Scientist: The target is a bacterial polymerase beta nucleotidyltransferase domain-containing protein: MEQARAGLKQTSPGRKAAMPRLCPLDAINLGVMMDEKLDTLRKYFEDHPDLGVASAYLFGSHAEGRAHRESDVDVGVLLQWDRYPTSRDRFAMRIRMGSDLISVVRCNEVDVVILNDAPPLLGRKIIQDGIRVFRGDPEADHTYVRDIQILAADLEPWLARLRKLRLEALAR

The starting nanobody is: QLQLVESGGGLVQAGGSMRLSCAASGTGYVIEMGWHRQAPGKQRELVAKINLGYTEYDDSVKGRFTISRDNTKNTVYLQMNSLKVEDTAVYYCAAEAYGNPDQEYWGQGTQVTVSS

This is the structural model for those sequences.
């Protein structure tokens, strides 16, 4: 019997305001509800092709080493660069998608990471551990996946050395 | 905080080439780096910018200028070929860091003078 952890976050219907939603614990079809959550995300992106999303990934907050209990639905989004040329434009889209996805997913907190601007180790973690739920621009997605892994690999030994030096300084 | 140091400016004859460099020092991931220029009596304008998956050029420099970046050195380069007198300006390096979308970092500028 699967733990009801995911079912605790299912919203109660009938509310119109952006108030927090209650999730019934009694979901007998927990596996179906997880598939429905994935399908809900897929449909959101498929229904909004004009947003200029190249690809999207469902992930946990594993890349930062935090407990995922605080963020139930983490979504990584790759925006088309030519549609969103400034970091301000990309930040505004992060906020818009966060609001949209909260209303669509219903009973989960939502965190949106814009992959275009994410630090390389986080971007690589999302690609490696996440589930791709949408690919509106296959070439842009492919290029990002290749490039972020190369960049993260280049930076990882340097970052590991800095972390070691910091730990040695703190051990005093 | 980022500090940006430009180098490579100077005097060049029309038709010549010049390479500008800008090194960023400091902490944090640098999302984007680029070059702007300001001619006497004119407003500062974008010349070129580069991030992970995107380059942009002003129409007046397309085909003549090339921006590139060495992420291991946090350094951006502007290769300027087929220079024209109208390219004469102070060239400024600019950068944006992760987590601070409202904060742009600028270098002090380097003069490029193209003589006929």
């Amino acid at each position: 019997m699967e733990q009801a952890r995911a079912g605790l976050k299912q919203t109660s219907p009938g509310r119109k305001a952006a108030m927090p939603r209650l999730c019934p614990l009694d979901a007998i079809n927990l596996g179906v509800m997880m598939d429905e959550k994935l399908d809900t995300l897929r449909k959101y992106f498929e229904d909004h092709p004009d947003l200029g999303v190249a690809s999207a990934y469902l992930f946990g907050s594993h890349a930062e080493g935090r407990a995922h209990r605080e963020s139930d639905v983490d979504v990584g989004v790759l925006l088309q660069w030519d549609r969103y040329p400034t970091s301000r434009d990309r930040f505004a889209m992060r906020i818009r998608m966060g609001s949209d996805l909260i209303s669509v997913v219903r009973c989960n907190e939502v965190d949106v990471v814009i992959l275009n601007d994410a630090p390389p180790l986080l971007g690589r973690k999302i690609i490696q551990d996440g589930i791709r739920v949408f690919r509106g621009d296959p070439e842009a997605d492919h290029t990002y996946v290749r490039d972020i892994q190369i960049l993260a690999a280049d930076l990882e030994p340097w970052l590991a050395r800095l972390r070691k030096l910091r730990l040695e300084a703190l051990a005093r | 905080q980022l500090q940006l140091v430009e180098s490579g400016g100077g005097l060049v004859q029309a038709g010549g080439s010049m390479r500008l460099s800008c090194a960023a020092s400091g902490t944090g991931y640098v999302i984007e780096m680029g070059w702007h220029r300001q001619a006497p009596g004119k407003q500062r304008e974008l010349v070129a910018k580069i991030n992970l998956g995107y380059t942009e050029y002003d129409d007046s420099v397309k085909g003549r200028f090339t921006i590139s970046r060495d992420n291991t050195k946090n350094t951006v380069y502007l290769q300027m070929n087929s220079l024209k007198v109208e390219d004469t300006a102070v060239y400024y390096c600019a950068a944006e860091a992760y987590g601070n979308p409202d904060q742009e970092y600028w270098g002090q500028g380097t003069q490029v003078t193209v003589s006929s």

Colleague: Every structure and binding effect here is computed rather than measured.

Scientist: Numbering sequentially along each chain, the first round makes N51D and Y54R in the binder's CDR2. Both original residues rest on target W81, and Y54 also on P85. What happens to predicted affinity?

Colleague: It falls, so the start remains the working design. No reliable pose emerges. Charges may suit that nonpolar patch poorly, but neither mutation can be blamed alone.

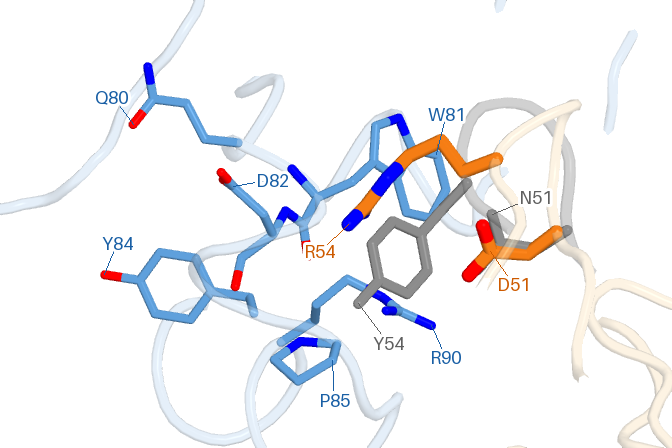
N51D and Y54R overlaid on the earlier pose near target W81 and P85, with old side chains gray, new ones orange and target residues blue. Each close-up shows one of several predicted models, with close polar atoms joined by dashes; the text follows the consensus of the predictions, so the two can differ.

Scientist: Binder I31, in CDR1, touches target D117. True or false: I31R, with Y54L at the W81 patch, boosts predicted affinity.

Colleague: False; it drops sharply, leaving the pose uncertain. Losing the aromatic ring could matter, though arginine's effect can't be separated out.

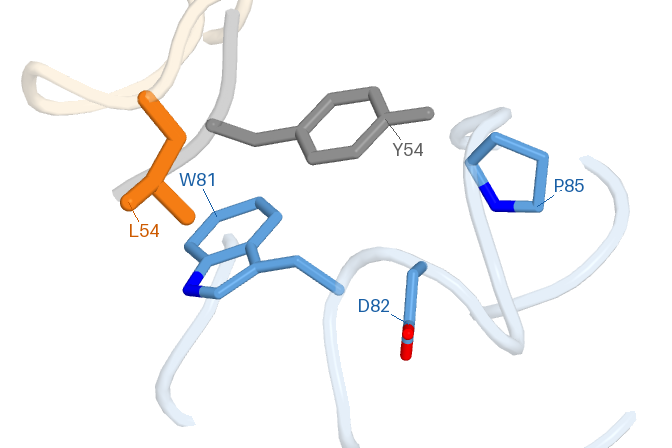
Y54L overlaid on the earlier pose near target W81 and P85.

Scientist: Binder Y29, in CDR1, lies against target A118, P119 and P120. Does Y29L weaken the modelled interaction?

Colleague: Yes, greatly, and no dependable pose remains. In this arrangement, leucine may be unable to replace a broad ring against the prolines.

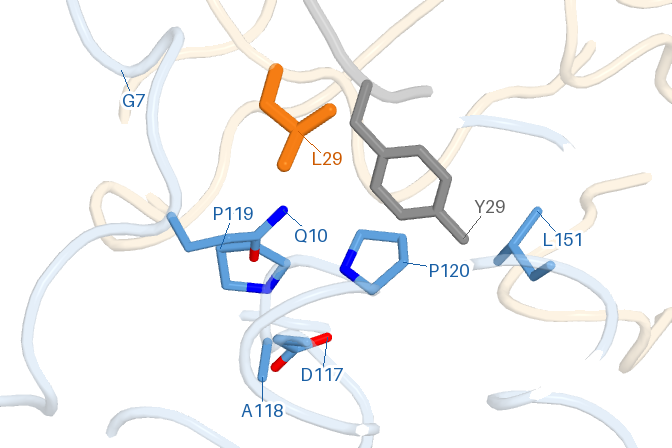
Y29L beside target A118, P119 and P120.

Scientist: Binder G53 grazes target W81, while Y54 meets W81 and P85. What do G53T and Y54N together do to predicted affinity?

Colleague: They reduce it steeply, with no convincing placement. Every Y54 replacement so far has fared worse, suggesting the ring matters, but each came with another mutation.

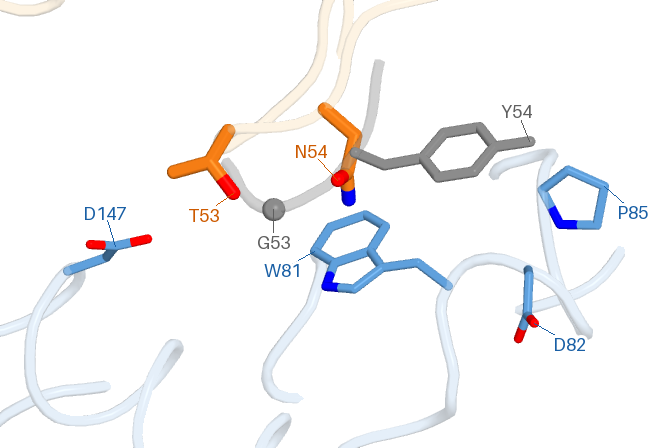
G53T and Y54N with target W81, P85 and D147.

Scientist: True or false: I31K, replacing the binder isoleucine against target D117, raises predicted affinity.

Colleague: True, and this becomes the working design. K31 only brushes target S87 and D117. Binder Y29 trades target A118 and P119 for L151 and L155, binder Y98 gains a hydrogen bond to D117's backbone, and binder Y54 leaves P85. The gain may reflect this rearrangement, or a positive charge near acidic D117.

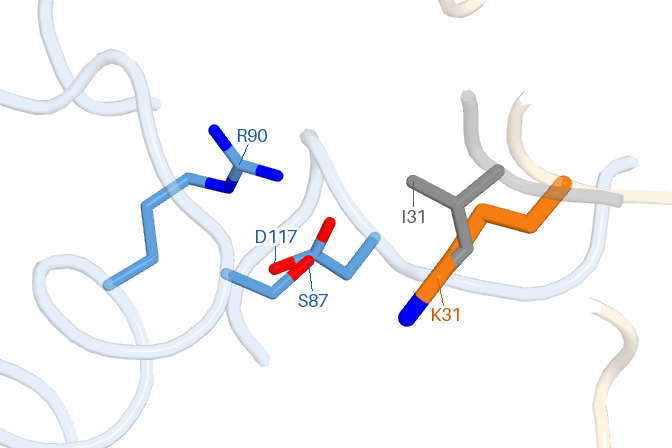
I31K with target S87, R90 and D117.

Scientist: Binder Y98, in CDR3, covers target D117, A118 and P119, hydrogen bonding to the backbones of D117 and A118. Does Y98N weaken predicted binding?

Colleague: Yes, severely, and the pose becomes unreliable. Asparagine is probably too short to provide both the packing and those bonds.

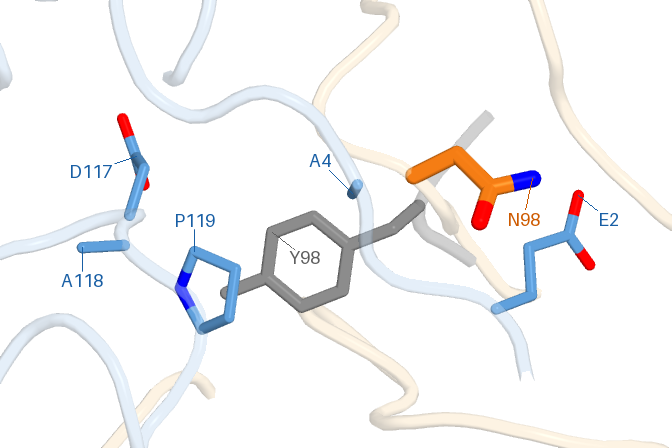
Y98N beside target D117, A118 and P119.

Scientist: Binder L52, in CDR2, nestles among target W81, Y144, I148 and L151. How does L52D change predicted affinity?

Colleague: It falls a long way, with no trustworthy pose. Burying a carboxylate among those hydrophobic side chains is probably costly.

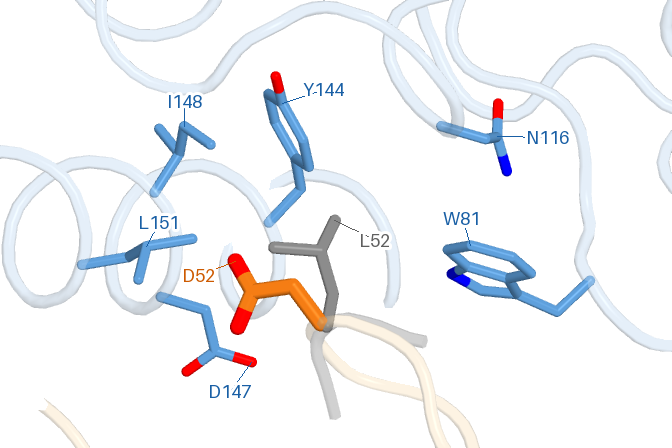
L52D overlaid on the earlier pose among target W81, Y144, I148 and L151.

Scientist: Binder Y29 now touches target P120, L151 and L155. True or false: Y29L improves predicted affinity with K31 present.

Colleague: True, and it joins the working design. L29 keeps P120 and L155. Binder K31 gains a hydrogen bond to target S87, though it nears positively charged R90. Binder Y98 adds target P120 but loses its backbone hydrogen bonds. The same mutation hurt badly alongside I31, so K31 apparently moves position 29 toward a helical surface that suits leucine.

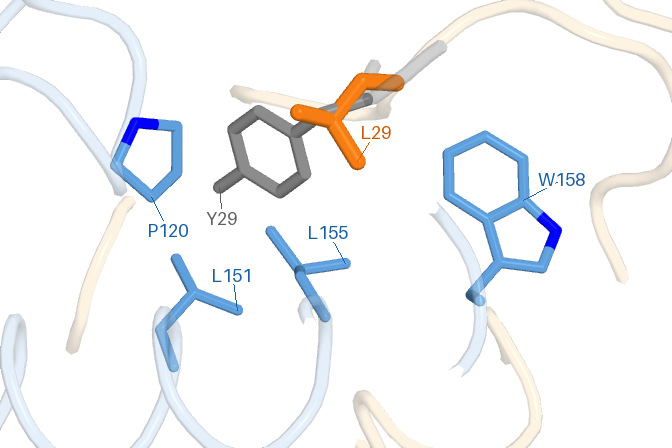
Y29L with target P120, L151, L155 and W158.

Scientist: Binder Y98 now lies along the target loop from D117 to P120. Does Y98L weaken the modelled interaction?

Colleague: Yes, by a lot, leaving no credible pose. Since neither asparagine nor leucine substitutes, this loop seems to favor a long, flat ring.

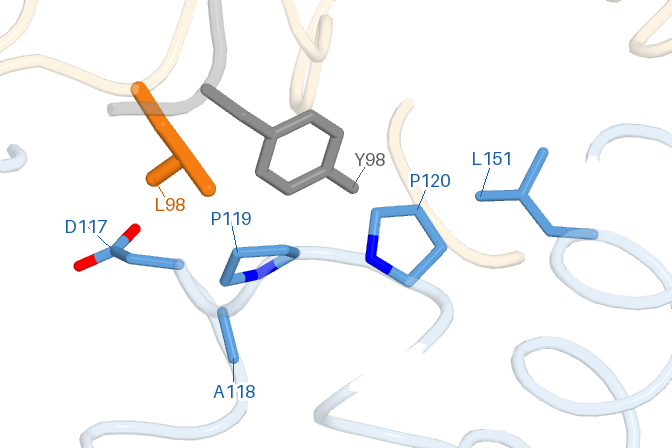
Y98L beside target D117, A118, P119 and P120.

Scientist: Binder L29 touches target P120 and L155, while binder K31 hydrogen bonds to S87 and forms a salt bridge with D117. What do L29S and K31N do to predicted affinity?

Colleague: They lower it greatly. S29 merely skims target L159, and N31 hydrogen bonds to D117 without pairing charges. Binder Y98 leaves D117, although binder P101 gains contact with target S87, R88 and F91. Lost hydrophobic packing, the lost salt bridge or both could be responsible.

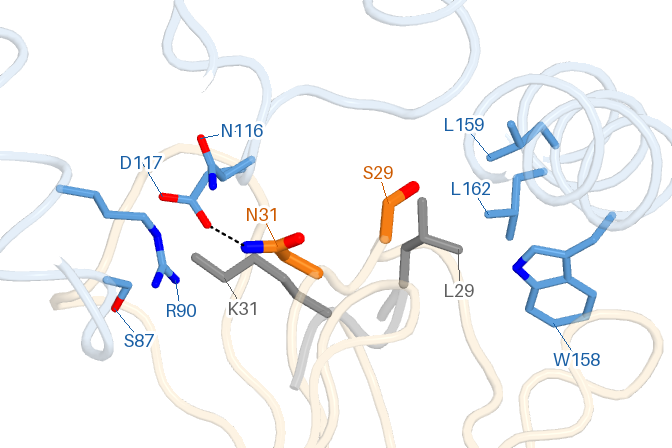
L29S and K31N with target S87, D117, W158 and L159.

Scientist: Binder N51 sits against target W81. True or false: N51G strengthens predicted binding.

Colleague: False; it is far weaker, and the placement is uncertain. Glycine removes the side chain that meets the tryptophan and may also loosen CDR2.

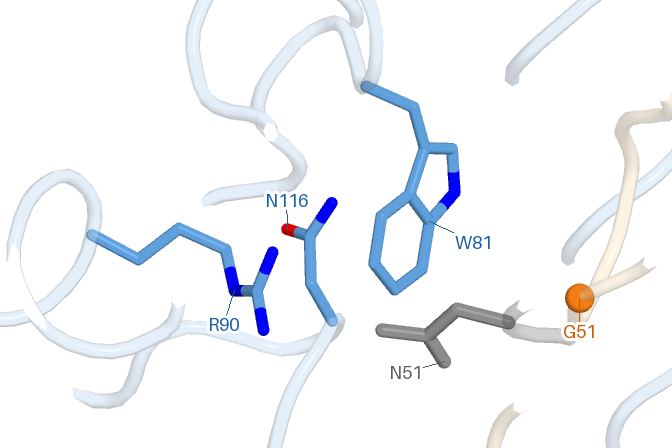
N51G near target W81, R90 and N116.

Scientist: Binder G53 now lightly touches target D147, and binder G99, in CDR3, has no consistent contact. Do G53S and G99E weaken the modelled interaction?

Colleague: No, it tightens, and both enter the working design. S53 hydrogen bonds to target R146 and D147, and its backbone also bonds to D147. Binder L29 exchanges target P120 for W158. E99 finds no steady partner, so serine's bonds offer a plausible explanation, but this round doesn't isolate either mutation.

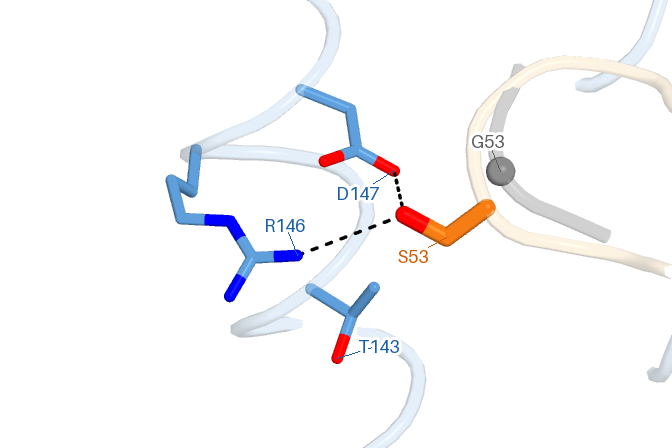
G53S with target T143, R146 and D147.

Scientist: Binder L52 now rests against target Y144 and D147. What does L52K do to predicted affinity?

Colleague: It cuts it sharply, with no reliable pose. Despite the nearby aspartate, lysine also fares badly, suggesting this site needs a nonpolar side chain rather than either charge.

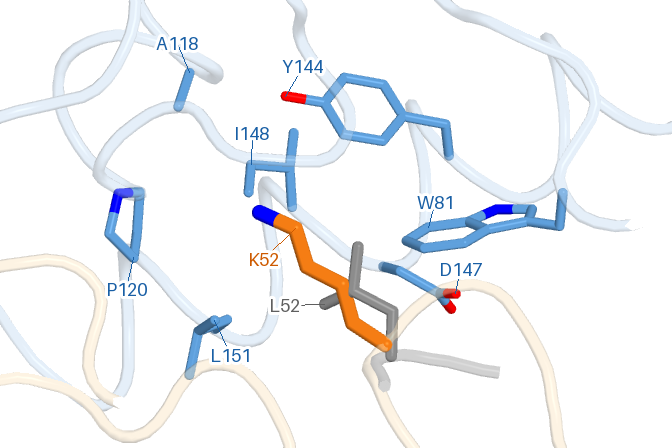
L52K overlaid on the earlier pose near target W81, Y144 and D147.

Scientist: Binder S53 has those bonds to target R146 and D147. True or false: S53Y increases predicted affinity.

Colleague: False; it plunges, and the pose is unresolved. Tyrosine probably crowds the helix and cannot put its hydroxyl where serine's sits.

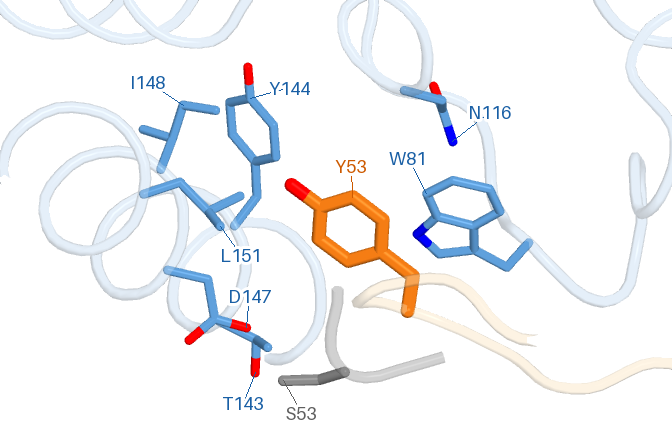
S53Y near target T143, Y144 and D147.

Scientist: Binder E96, in CDR3, hydrogen bonds to target S87. Does E96D weaken the modelled interaction?

Colleague: Yes, greatly. D96 has no lasting contact, the pose shifts, and binder L29 loses target W158. The charge is unchanged, so aspartate's shorter reach is the likely cause.

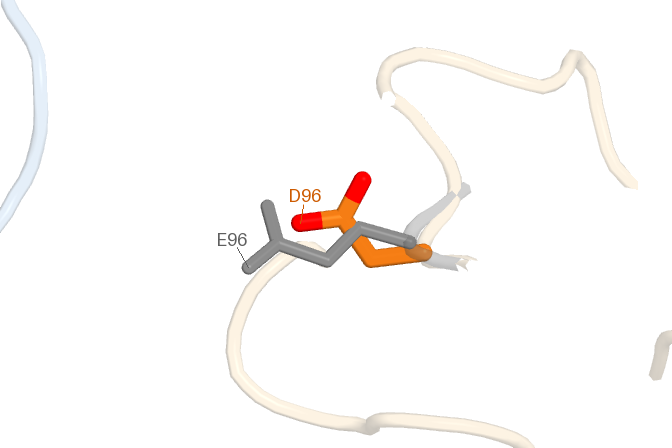
E96D, with the earlier binder overlaid on the new pose.

Scientist: Which design comes out best overall?

Colleague: The one carrying Y29L, I31K, G53S and G99E. It is predicted to bind far better than the start, with a confidently modelled interface: QLQLVESGGGLVQAGGSMRLSCAASGTGLVKEMGWHRQAPGKQRELVAKINLSYTEYDDSVKGRFTISRDNTKNTVYLQMNSLKVEDTAVYYCAAEAYENPDQEYWGQGTQVTVSS

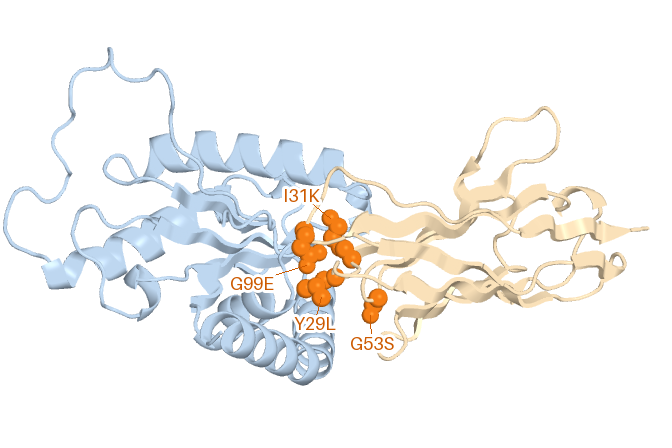
The final complex, with the target pale blue, the binder pale orange and side chains that differ from the start as orange spheres.

Scientist: What does this target want from a binder?

Colleague: The predictions favor nonpolar packing from all three binder loops: tyrosine at 98 along target D117 to P120, leucine at 52 against target Y144, and leucine at 29 against target L155 and W158, provided binder K31 is present. At target W81, they favor keeping binder N51 and, less certainly, Y54.

They also favor polar side chains of suitable reach: lysine at 31 for target D117 and S87, glutamate at 96 for S87, and probably serine at 53 for R146 and D147. Binder K49 bonds to target P85's backbone and framework N71 touches target L151, but neither is varied here.

The changes to avoid, by these predictions, are charge at binder position 52, bulk at 53, glycine at 51, a shorter acid at 96, loss of the ring at 98, and small polar residues at 29 and 31 together.